A leucine on one of the target's helices lay at the heart of the binding site, where both the framework and CDR3 of the starting nanobody met it. The target was an anti-sigma factor antagonist from an unclassified Rhodococcus, possibly a single domain of that protein. All the structures and binding outcomes described here were computed, and none was measured.

Target sequence: MNRNHDTRSVEVTTARDGSVLIVSVRGDLDLDSTPMLTAALDRALSQTMPSAVIVDLTEVAFLSSTGMTALIDTHRRIGALAVVSNGPATTRPLMLVGLDEMLSLHADLDTALAAVSS

Starting nanobody (VHH): QVQLVETGGGLVQAGGSLRLSCATSGFTISGNVLGWYRQAPGKERELVASIITEDTTLYADSVKGRFTISRDNAKNTISLEMNSLKPDDTAVYYCNILDGYRGWVQNWGQGTQVTVSS

Residues are numbered sequentially along each chain, without an antibody numbering scheme. The central leucine was target L96, which lay near target R92, P93 and V97. Another helix of the target contributed S65, M68, T69, I72 and R76, and its loops supplied F62, L63, S64, G98, L99 and M102. Every mutation was made in the nanobody, and each mutant was compared with the parent, meaning the best design up to that point.

The first mutant combined T57D and L58D in CDR2 with L98I in CDR3. The backbone of T57 had hydrogen-bonded to target R76, L58 had rested against target L99 and M102, and L98 had touched target L96. The mutant came out far behind in the prediction, and no reliable binding mode emerged. Placing a charged aspartate against hydrophobic side chains at position 58 was a plausible cause, though the three mutations could not be separated.

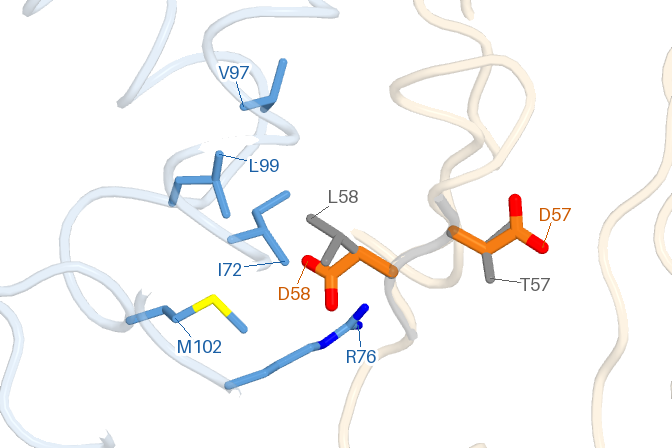
L58D and T57D laid onto the parent's pose near target R76, L99 and M102, with old side chains in gray, new ones in orange and target residues in blue. Throughout, dashed lines are the polar contacts of just the one model drawn; the description keeps to bonds found in a majority of the models.

W104Y changed a CDR3 tryptophan that lay against target S64, M68 and P93 and bonded through its backbone to target R92. This mutant came out about level, and the parent was retained. The tyrosine kept the P93 contact and hydrogen-bonded to the backbone of target L63, while the bonds to R92 disappeared and contacts around target L96 rearranged. The gains may have roughly offset the losses.

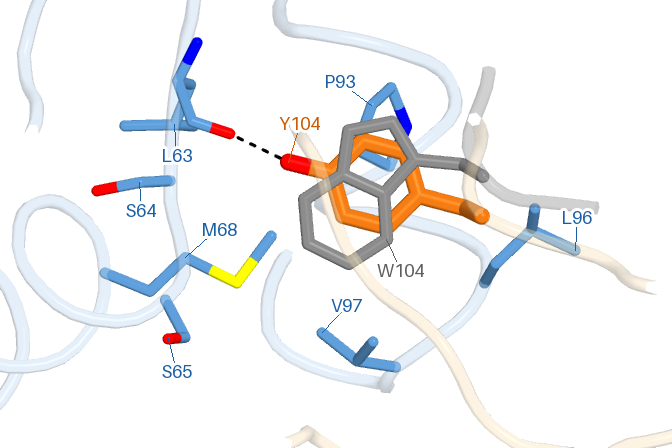
W104Y beside target L63, S64, M68 and P93.

G100E added a side chain to CDR3 where glycine had only grazed target F62. The prediction put it far ahead, and it became the parent. The glutamate lay against target S65 and hydrogen-bonded to both its side chain and its backbone. S65 sits at the start of a helix, where backbone NH groups lack their usual partners and the helix dipole favors negative charge. A carboxylate was probably well matched to that setting.

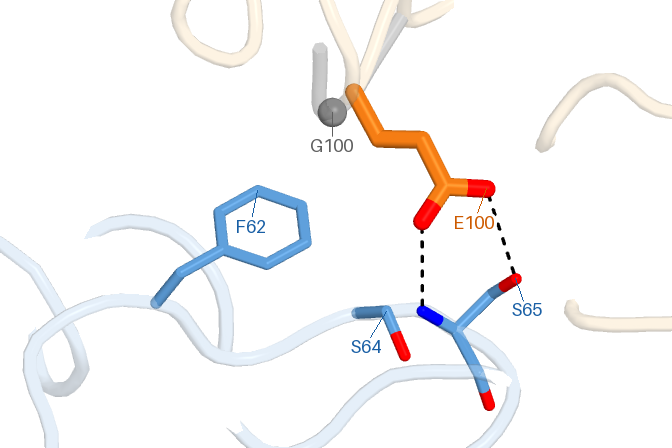
G100E with target F62, S64 and S65.

E100F exchanged that glutamate, with its bonds to target S65, for an aromatic ring. The mutant fell far behind in the prediction. Phenylalanine found target F62 but could not replace the hydrogen bonds, and several CDR2 contacts were also lost. Aromatic packing was apparently a poor substitute for the polar interaction.

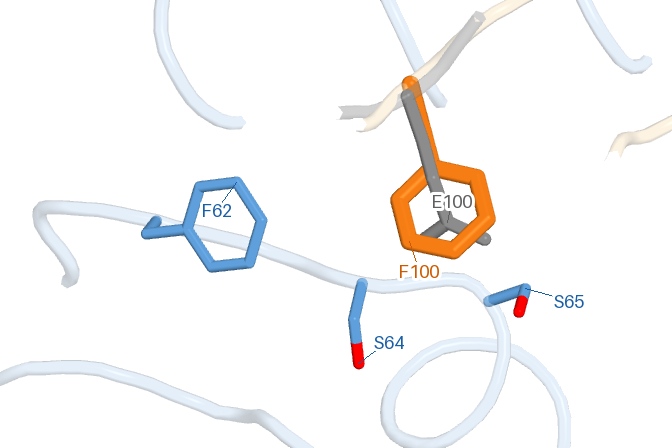
E100F with target F62, S64 and S65.

E54D shortened a CDR2 side chain that had no consistent contact with the target. The prediction was essentially unchanged, so the parent stayed. Aspartate made no steady contact either, and nearby L58 merely traded target I72 for target M102. A charge-preserving change outside the interface presumably had little to act on.

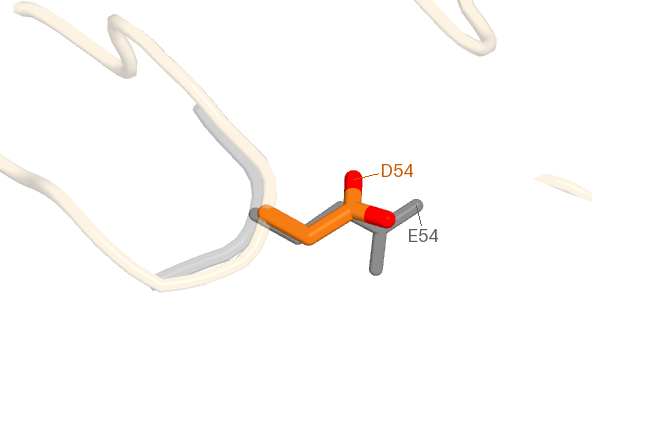
E54D, with no target residue near enough to be drawn.

Another mutant joined T56I in CDR2 to V105A and Q106E in CDR3. In the parent, T56 touched target I72, V105 had no steady partner, and Q106 lay against target L96. It came out ahead in the prediction, and all three mutations were carried forward. I56 settled against target T69, while A105 remained without a partner. E106 kept the L96 contact and formed a salt bridge with target R92, and W104 gained contacts with target S65 and V97. The new charge pair was an attractive explanation, but this mutant alone could not assign the credit.

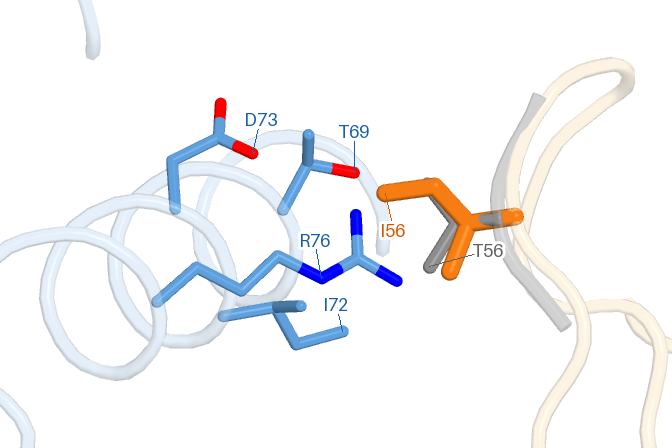
T56I near target T69, I72 and R76.

S50R lengthened a CDR2 residue that hydrogen-bonded to the backbone of target V97. The prediction placed this mutant ahead, making it the new parent. Arginine bonded to the backbones of both target L96 and V97 and packed against V97, which the nanobody's L98 now touched as well. These target residues end a helix, where carbonyl oxygens are often left free. A long, positively charged hydrogen-bond donor probably suited them, mirroring the fit of E100 at the start of the other helix.

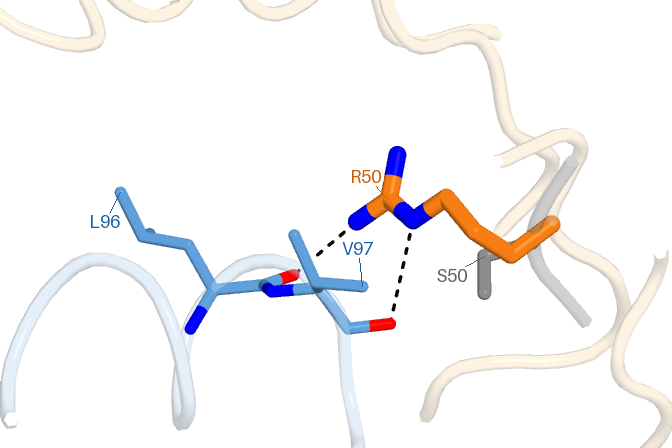
S50R beside target L96 and V97.

I56T, G103V and E106D were then made together. I56 had touched target T69, the backbone of G103 had bonded to target R92, and E106 had paired with R92 while lying against target L96. The combination came out behind in the prediction. T56 contacted target I72 and V103 preserved the backbone bond, but D106 lost the salt bridge and scarcely reached L96. Aspartate, one methylene shorter than glutamate, may have lacked the necessary reach, although the other mutations could have contributed.

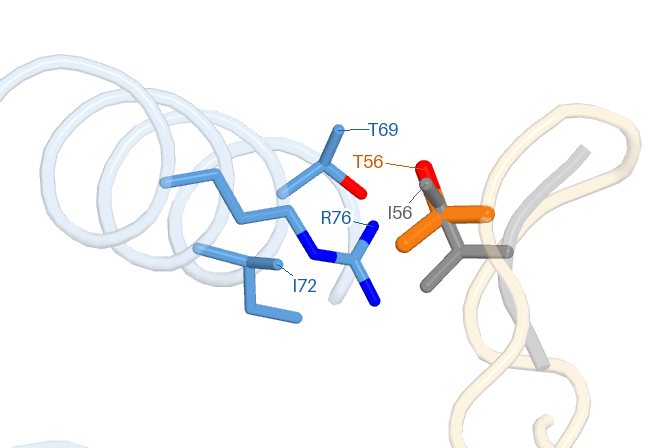
I56T near target T69, I72 and R76.

The next mutant carried T53L in CDR2 with E100L and G103Y in CDR3. T53 had only brushed target S65 and T69, whereas E100 had hydrogen-bonded to S65 and the G103 backbone to target R92. It landed far behind in the prediction, and the complex could not be modelled with confidence. Losing the carboxylate at position 100 was a likely factor, given E100F, but the added bulk at positions 53 and 103 might also have interfered.

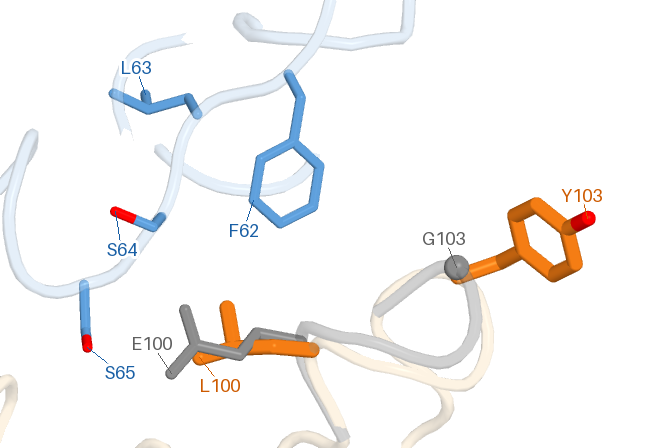
E100L and G103Y near target F62, L63, S64 and S65.

L98N put a polar amide in place of the CDR3 leucine that packed against target L96 and V97. In the prediction, this single mutation left the design far behind. Asparagine made only glancing contact with L96 and no longer packed on V97. Although similar to leucine in size, it was probably too polar to cover this hydrophobic patch.

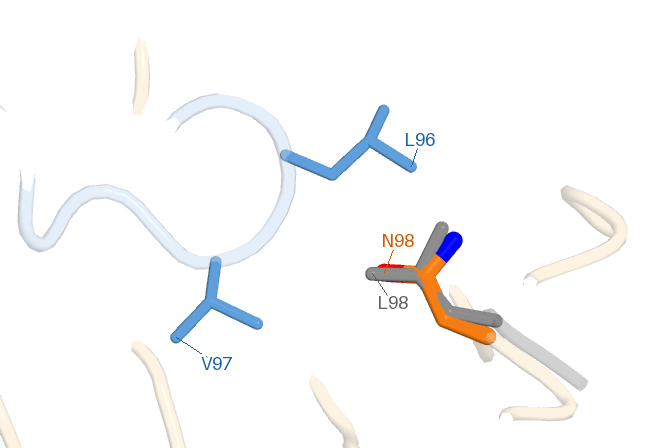
L98N beside target L96 and V97.

E54D was tried again in the current parent, where E54 still had no steady partner. It came out roughly even in the prediction and was not adopted. D54 also stayed clear of the target, and the loss of a contact between I52 and target S65 seemed to matter little.

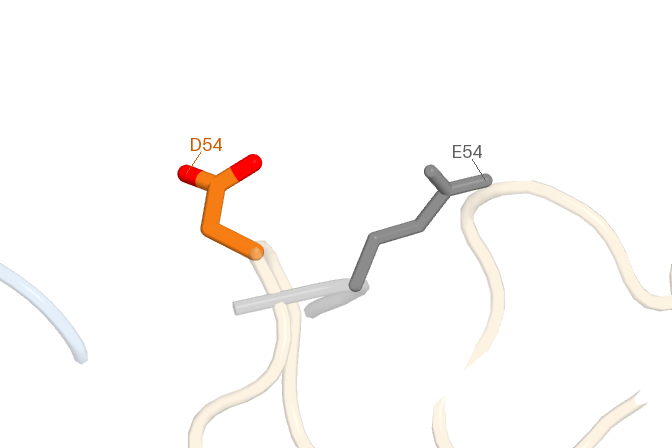
E54D, with no target residue within drawing range.

I52Y enlarged a CDR2 residue nestled among target S65, V97 and L99. The mutant came out far behind in the prediction. Tyrosine kept V97 and L99, reached target I72 and even hydrogen-bonded to the V97 backbone. Across the interface, however, Y101 lost target F62, and W104 lost a bond to the backbone of target L63. The larger ring may have disturbed the seating of CDR3, showing how a residue can gain contacts at the expense of the whole design.

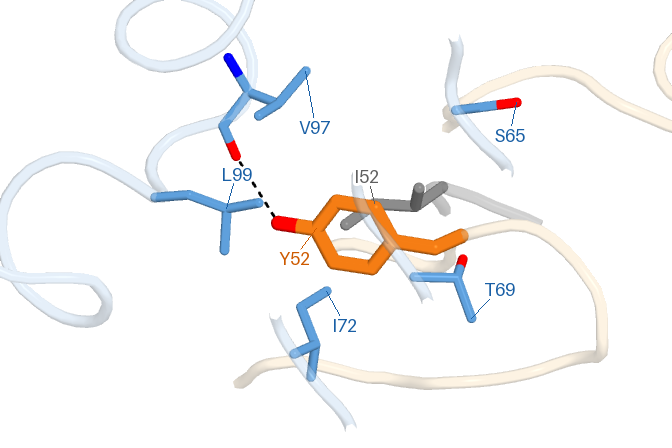
I52Y among target S65, T69, I72, V97 and L99.

T53S removed a methyl group from a CDR2 residue in marginal contact with target S65 and T69. The prediction hardly distinguished mutant from parent, and the parent was kept. Serine still grazed T69, while I52 lost its contact with S65. The methyl group apparently contributed little at this edge of the interface.

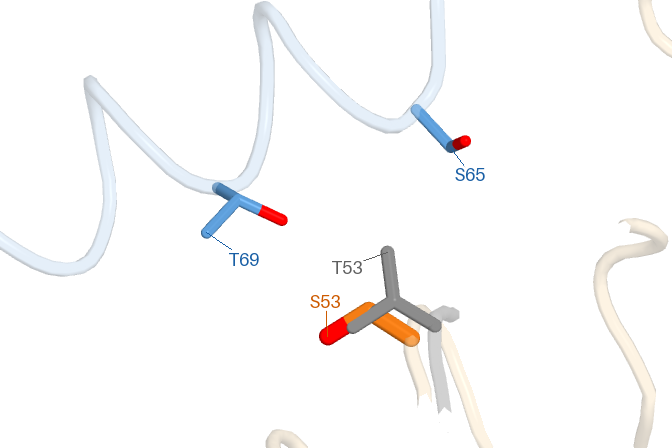
T53S near target S65 and T69.

E106F replaced the glutamate that paired with target R92 and rested on target L96. It ended up far behind in the prediction. Phenylalanine still packed against L96, but the salt bridge was gone. So were the bond from framework Y37 to the L96 backbone and the contact of L98 with target V97. Together with the mutant containing E106D, this suggested that position 106 needed both negative charge and reach.

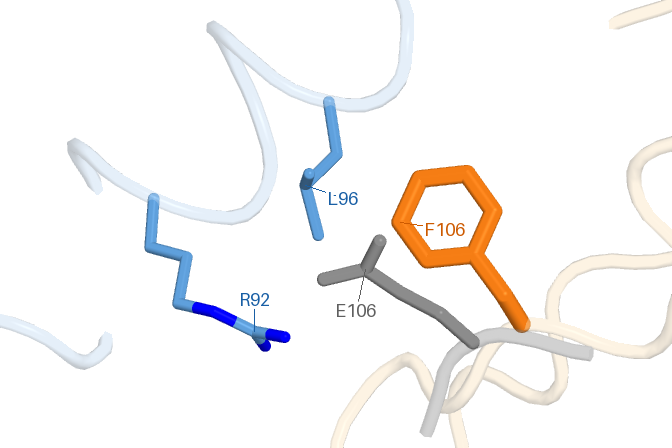
E106F beside target R92 and L96.

V33I in CDR1 was combined with R50N and G103A. V33 had lightly touched target S65 and V97, R50 had bonded to the backbones of target L96 and V97, and G103 had bonded to target R92. The prediction placed this mutant far behind, with the nanobody shifted on the target. I33 packed against target S65, M68 and V97, but N50 retained only the V97 interactions, A103 had no steady contact, and L58 left target L99. The lost hydrogen bonds or crowding by I33 could have been responsible, and no one mutation could be singled out.

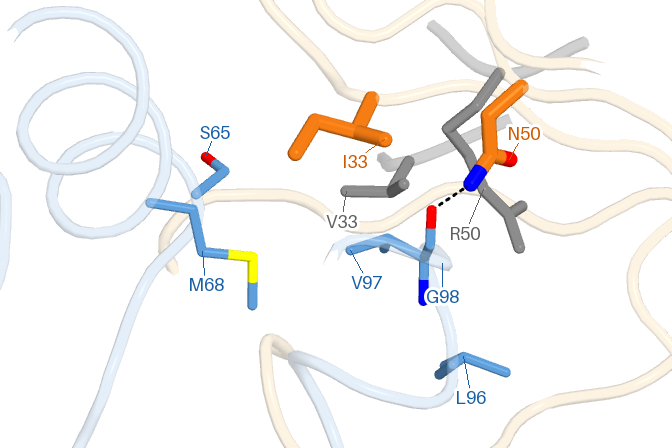
R50N and V33I near target S65, M68, L96 and V97.

E100Y offered a ring bearing a hydroxyl in place of the glutamate bonded to target S65. The mutant came out far behind in the prediction. Tyrosine lay against target F62 and S64 without restoring either hydrogen bond. As with phenylalanine, the result suggested that a carboxylate directed at the start of the helix was worth more than extra packing.

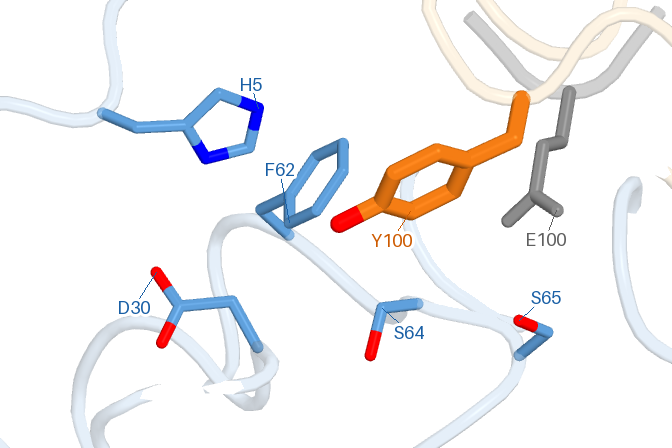
E100Y with target F62, S64 and S65.

I56T, on its own, restored the original threonine where isoleucine touched target T69. It came out about level in the prediction, and the parent stood. Threonine maintained the contact, and T53 gained a hydrogen bond to T69. Position 56 thus seemed to accept either side chain, pointing to the CDR3 mutations as the likelier causes of the gain with T56I, V105A and Q106E and of the loss with I56T, G103V and E106D.

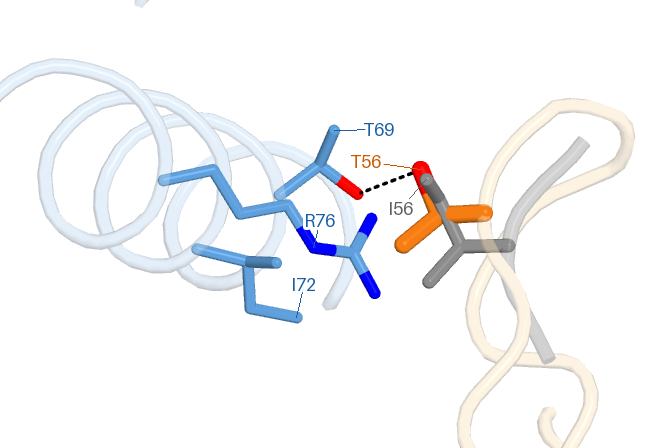
I56T beside target T69, I72 and R76.

The best design overall carried S50R, T56I, G100E, V105A and Q106E. It came out far ahead of the starting nanobody in the prediction, with a confidently modelled interface.

Final nanobody: QVQLVETGGGLVQAGGSLRLSCATSGFTISGNVLGWYRQAPGKERELVARIITEDITLYADSVKGRFTISRDNAKNTISLEMNSLKPDDTAVYYCNILDEYRGWAENWGQGTQVTVSS

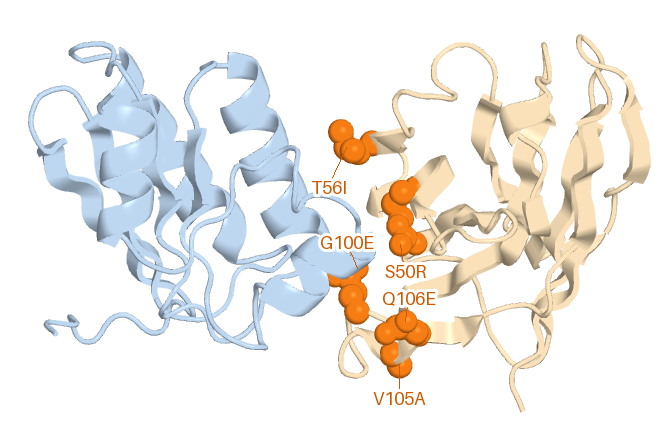
The final complex, with the target in pale blue, the nanobody in pale orange and the side chains that differ from the start as orange spheres.

The predictions favored a binder that covered the target's hydrophobic patch and placed long, charged side chains around it. Glutamate at nanobody position 100 engaged target S65 at the start of one helix, arginine at 50 met the backbones of target L96 and V97 at the end of another, and glutamate at 106 paired with target R92. The aliphatic residues I52, L58 and L98 covered target L96, V97 and L99 between them. Y37, Y101, G103 and W104 completed the modelled interface, with tyrosine an acceptable alternative at 104 in the starting design. Positions 53, 54 and 56 tolerated the conservative changes tried.

The predictions argued against aromatic rings at 100 or 106, a bulky tyrosine at 52 and a polar asparagine at 98. Aspartate at 58 or 106, asparagine at 50 and any enlargement of G103 were also suspect, although these appeared only in combination with other mutations.